Reading the interface of a nanobody designed against the DOCK1 C2 domain

The surface this nanobody covers is a stretch of beta strands and neighbouring loops on the C2 DOCK-type domain of mouse Dedicator of cytokinesis protein 1, where aromatic and aliphatic side chains lie among polar and charged ones. All structures and binding changes here are computed, and none has been checked by experiment.

The target sequence: RNDIYVTLVQGDFDKGSKTTAKNVEVTVSVYDEDGKRLEHVIFPGAGDEAISEYKSVIYYQVKQPRWFETLKVAIPIEDVNRSHLRFTFRHRSSQDSKDKSEKIFALAFVKLMRYDGTTLRDGEHDLIVYKAEAKKLEDAATYLSLPSTKGELEEKGHSATGKGMQSLGSCTISKDSFQISTLVC

The starting nanobody: EVQLVESGGGLVQPGGSLRLSCAASGFDFLMYYMSWVRQAPGKGLEWVATIGLNPSYKDYVDSVKGRFTISRDNAKKSLYLQMNSLRAEDTAVYYCARVKGGHHSFDYRGQGTLVTVSS

Numbering is sequential along each chain and follows no antibody scheme. Every mutation is in the binder and is made on the best design so far, which I call the reference.

G101F replaces a CDR3 glycine that only grazes target Y59. Carrying it, the binder is predicted to bind about like the reference, so glycine stays. The phenylalanine reaches target V57 and E69, but binder M31 loses hold of target T70, and the gains and losses may cancel.

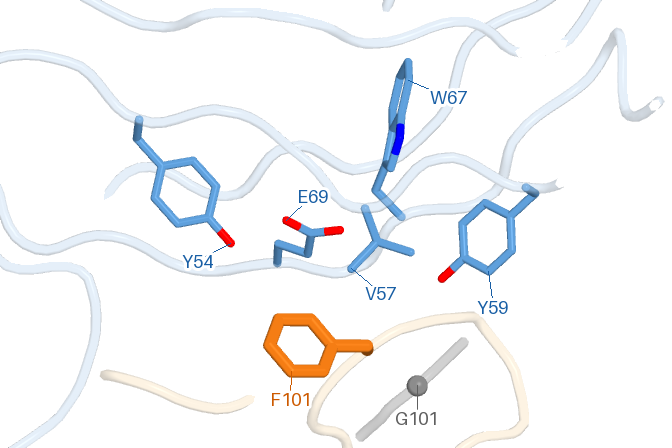
G101F near target V57, Y59 and E69, with the old side chain gray, the new one orange and target residues blue. Dashes in these pictures mark polar contacts in a single prediction; the description keeps to bonds found in a majority of the models.

M31F and H103P come together. In CDR1, M31 lies against target Y5, T70 and L71, while H103 in CDR3 rests on target R66 and F68. When you put both into the binder, predicted affinity rises sharply, and this variant becomes the reference. F31 keeps the methionine's packing partners and adds target P44, G45, A46 and K72, suggesting that the ring fills the space between strand and loop better. P103 touches the same residues as the histidine and may stiffen CDR3. This variant alone cannot divide the credit.

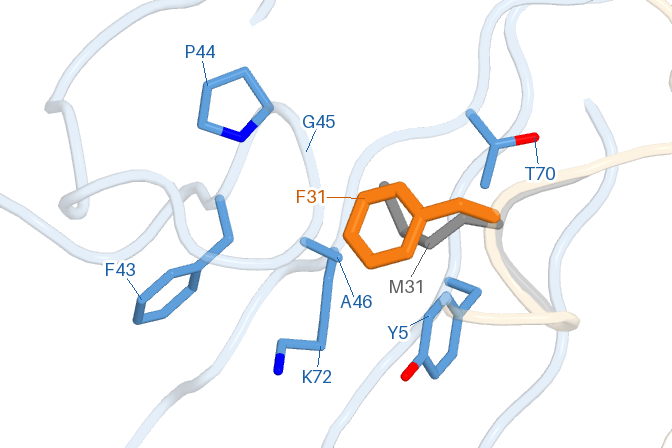
M31F among target Y5, F43, P44, G45, A46, T70 and K72.

Y57I is paired with the reversion P103H. In CDR2, Y57 touches target F68 and makes a backbone hydrogen bond to target E124; P103 sits on target R66 and F68. What the pair does to modelled binding is weaken it greatly. Neither new residue packs against target F68, and fresh polar contacts with target R66, including a salt bridge from binder D59, apparently cannot compensate.

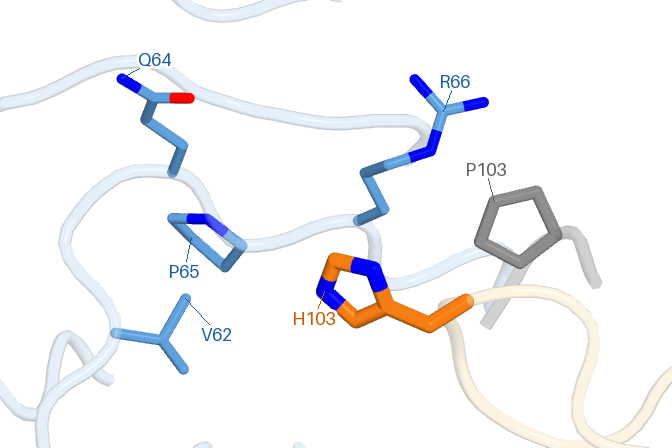
P103H near target Q64, P65 and R66, with the old binder laid onto the new pose.

P103Q changes only the proline lying on target R66 and F68. Carrying glutamine, the binder is expected to bind far worse than the reference. Q103 still touches target F68 and hydrogen bonds to target R66, so the cost may lie in losing proline's shape and backbone restraint.

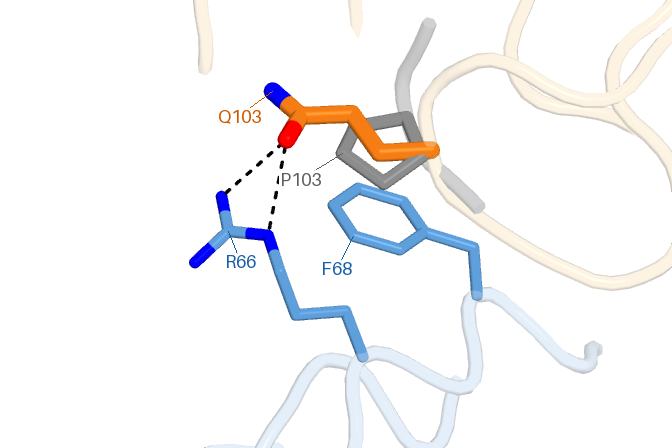
P103Q beside target R66 and F68.

S56N and G102I alter two lightly engaged residues: S56 in CDR2 brushes target G123 and E124, and G102 in CDR3 skims target Y59, R66, W67 and F68. When you put them in, computed affinity falls steeply. N56 finds no lasting partner. I102 meets target R66, but binder P103 loses that arginine and binder Y57 loses target F68. Bulk at 102 may unsettle this patch, though neither mutation is isolated.

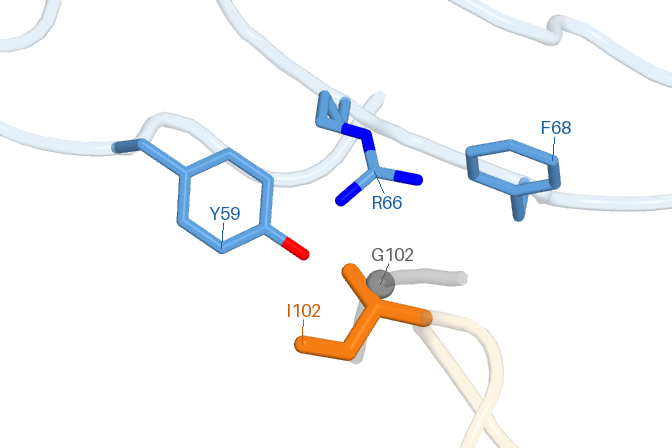
G102I with target Y59, R66 and F68.

P103M puts a flexible hydrophobic chain where proline meets target R66 and F68. What it does to predicted binding is weaken it severely. Methionine reaches both residues, which suggests that greasy contact alone cannot replace the compact ring.

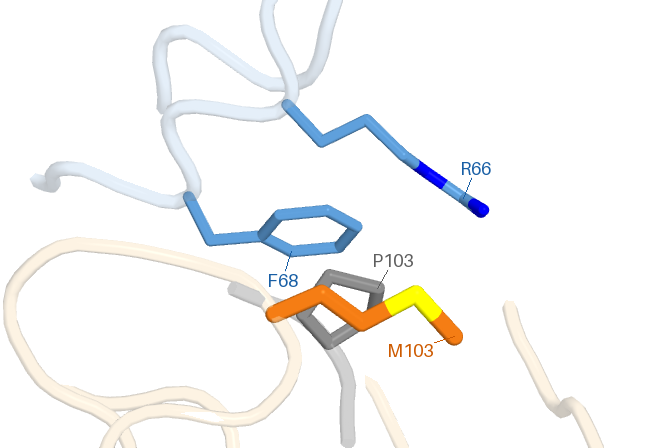
P103M beside target R66 and F68.

P103D brings a negative charge to that same spot against target R66 and F68. Carrying it, the binder is modelled as binding far worse. Aspartate keeps both contacts and even forms a salt bridge with the arginine. With polar, hydrophobic and acidic replacements all costly, proline's rigid geometry is the likeliest common explanation.

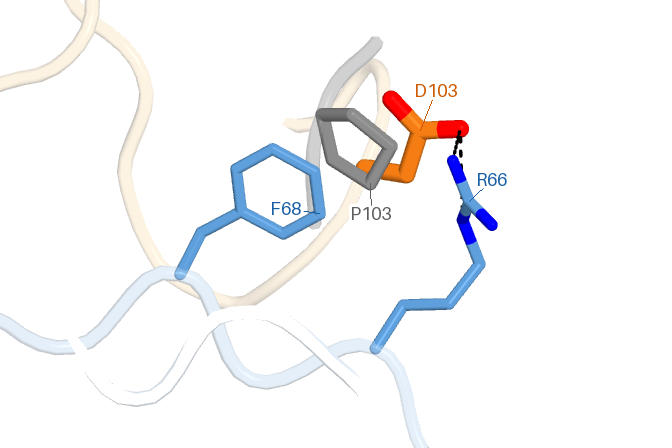
P103D beside target R66 and F68.

K58R changes a CDR2 lysine that has no stable contact with the target. When you put arginine there, predicted affinity rises slightly, and the mutation joins the reference. R58 has no steady partner on the target either, so the contacts do not explain this small gain.

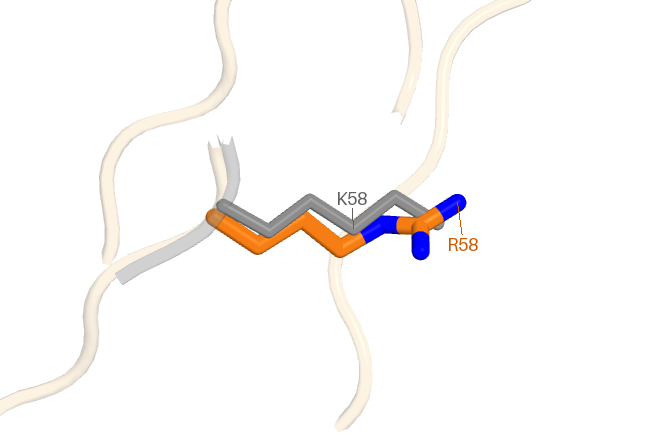
K58R, with no target residue close enough to draw.

L30Y and Y57I replace the CDR1 leucine on target Y5 and the tyrosine on target F68. Their computed effect on binding is to weaken it greatly. Y30 spreads across target Y5, L183 and C185, while I57 leaves target F68 for G123 and E124, and binder S56 loses its hydrogen bond to target E124. Losing the aromatic pairing is a plausible cause, but the larger residue at 30 could contribute.

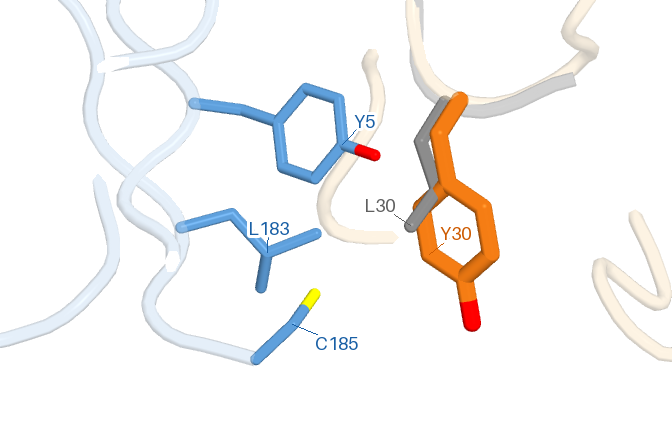
L30Y with target Y5, L183 and C185.

S56H replaces the serine that hydrogen bonds to target E124 in this reference. Carrying histidine, the binder is predicted to bind slightly worse. H56 bonds instead to target S181 and the backbone of target G123, while binder F31 slips off target T70. The new bonds seem not quite to repay what is lost.

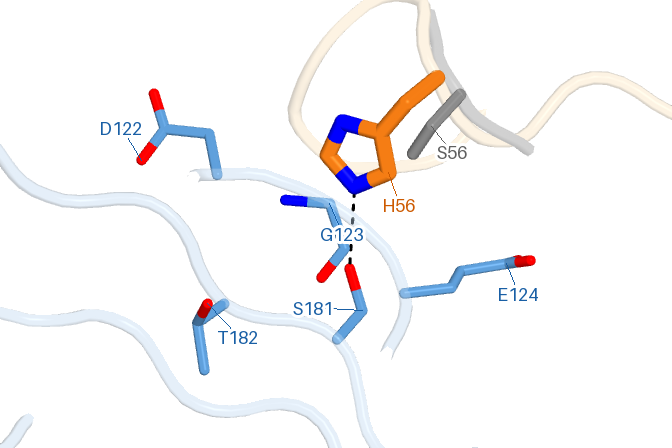
S56H near target G123, E124 and S181.

S56G with Y57I changes both the serine bonded to target E124 and the tyrosine against target F68. When you put these in, modelled affinity falls. G56 makes no lasting contact, and I57 again settles on target G123 and E124. Every variant containing Y57I gives up that position's contact with target F68 and fares worse, which is suggestive, although the mutation never appears alone.

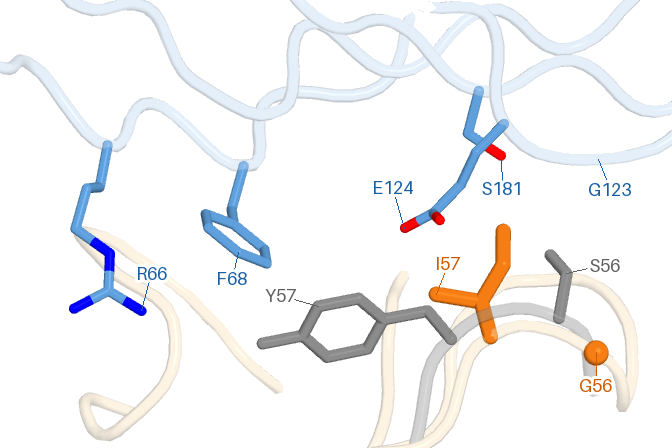
Y57I and S56G with target R66, F68, G123, E124 and S181.

S105N alters a CDR3 serine with no persistent target partner. What it does to predicted binding is leave it about as is, and the reference keeps serine. Asparagine does not engage the target either, which probably explains the indifference despite a few added contacts elsewhere.

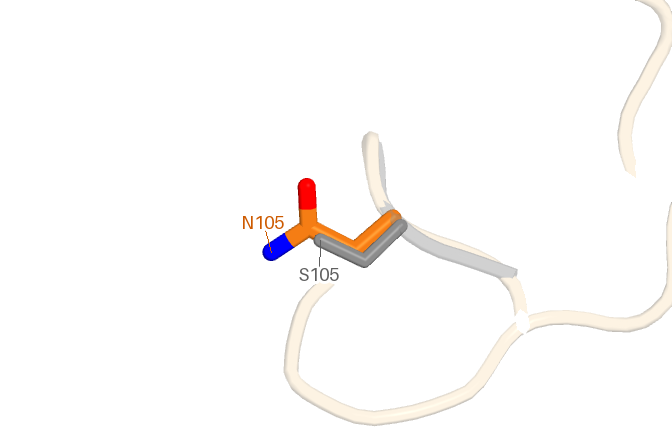
S105N, with no target residue near enough to show.

D28W comes with S56N. In CDR1, D28 hydrogen bonds to target Y5 and touches target A46, while S56 bonds to target E124. Carrying both mutations, the binder is expected to bind far worse. W28 keeps only target A46, and N56 hardly reaches the target. Each position loses its hydrogen bond, and either loss could matter.

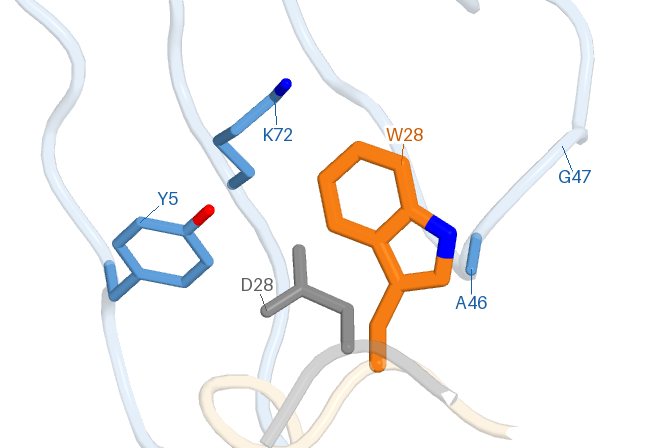
D28W near target Y5, A46, G47 and K72.

N54L replaces a CDR2 asparagine in glancing contact with target D122 and L183. When you put leucine there, predicted affinity rises, and this variant becomes the reference. L54 rests against both residues, and binder L53 also closes onto target L183. A small hydrophobic cluster likely suits that target leucine better than a polar amide does.

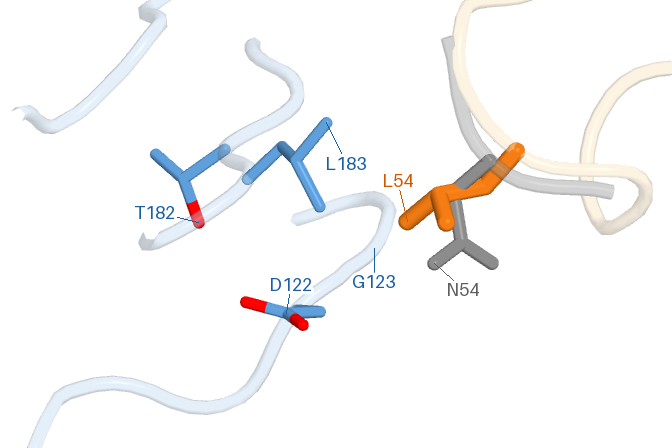
N54L with target D122, G123, T182 and L183.

L30M changes the leucine now lying on target Y5 and L183. What it does to computed binding is weaken it slightly. Methionine keeps both partners, but binder D28 loses its hydrogen bond to target Y5, and binder F31 trades target T70 for P44. The longer chain may nudge CDR1 out of position.

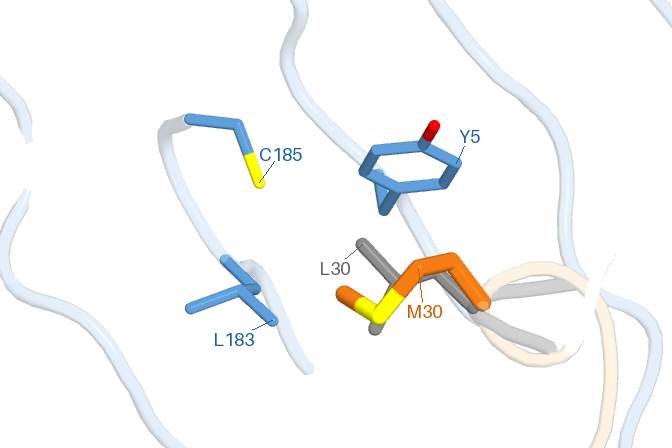
L30M with target Y5, L183 and C185.

L53Q makes a polar residue of the CDR2 leucine against target L183. Carrying it, the binder is predicted to bind worse than the reference. Q53 hydrogen bonds to target T7 and T70, but neither it nor binder L54 now packs against target L183, which supports the idea that the hydrophobic cluster matters.

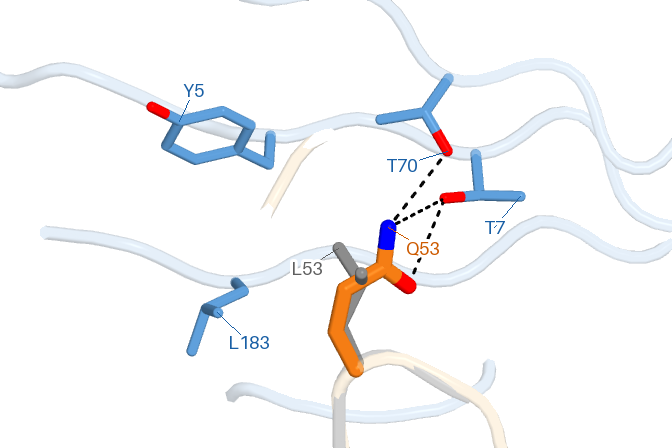
L53Q among target Y5, T7, T70 and L183.

The best design overall carries M31F, N54L, K58R and H103P. It is predicted to bind far better than the start, and its interface is modelled with confidence.

Its sequence: EVQLVESGGGLVQPGGSLRLSCAASGFDFLFYYMSWVRQAPGKGLEWVATIGLLPSYRDYVDSVKGRFTISRDNAKKSLYLQMNSLRAEDTAVYYCARVKGGPHSFDYRGQGTLVTVSS

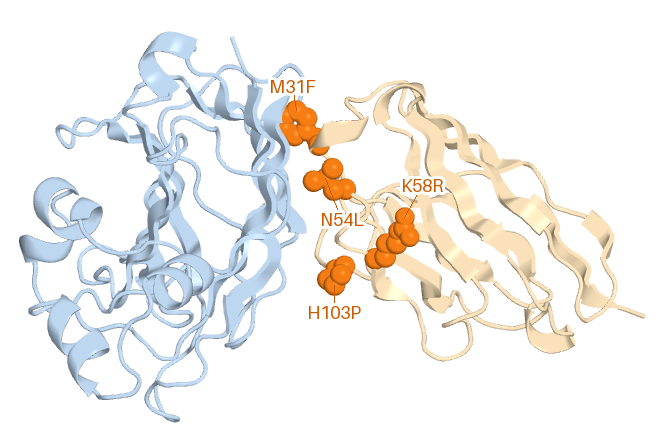
The whole final complex, with the target pale blue, the binder pale orange and side chains that differ from the start as orange spheres.

For this target, the predictions favor close packing on three patches. The first, around target Y5, T70 to K72 and the G45 loop, takes phenylalanine at binder 31, although that mutation is never tested alone, supported by leucine at 30 and a hydrogen-bonding aspartate at 28. The second, target R66 and F68, favors proline at binder 103 and probably an aromatic ring at 57, with the unvaried binder Y33 alongside. The third, target L183, favors leucines at binder 53 and 54. Nearby, serine at binder 56 suits target E124, and arginine at binder 58 helps slightly for no evident reason.

Above all, the predictions argue against replacing binder P103. They also disfavor changes that pull binder Y57 off target F68 or put polar side chains into the leucine cluster. A new hydrogen bond or salt bridge does not make up for those losses in any of these variants.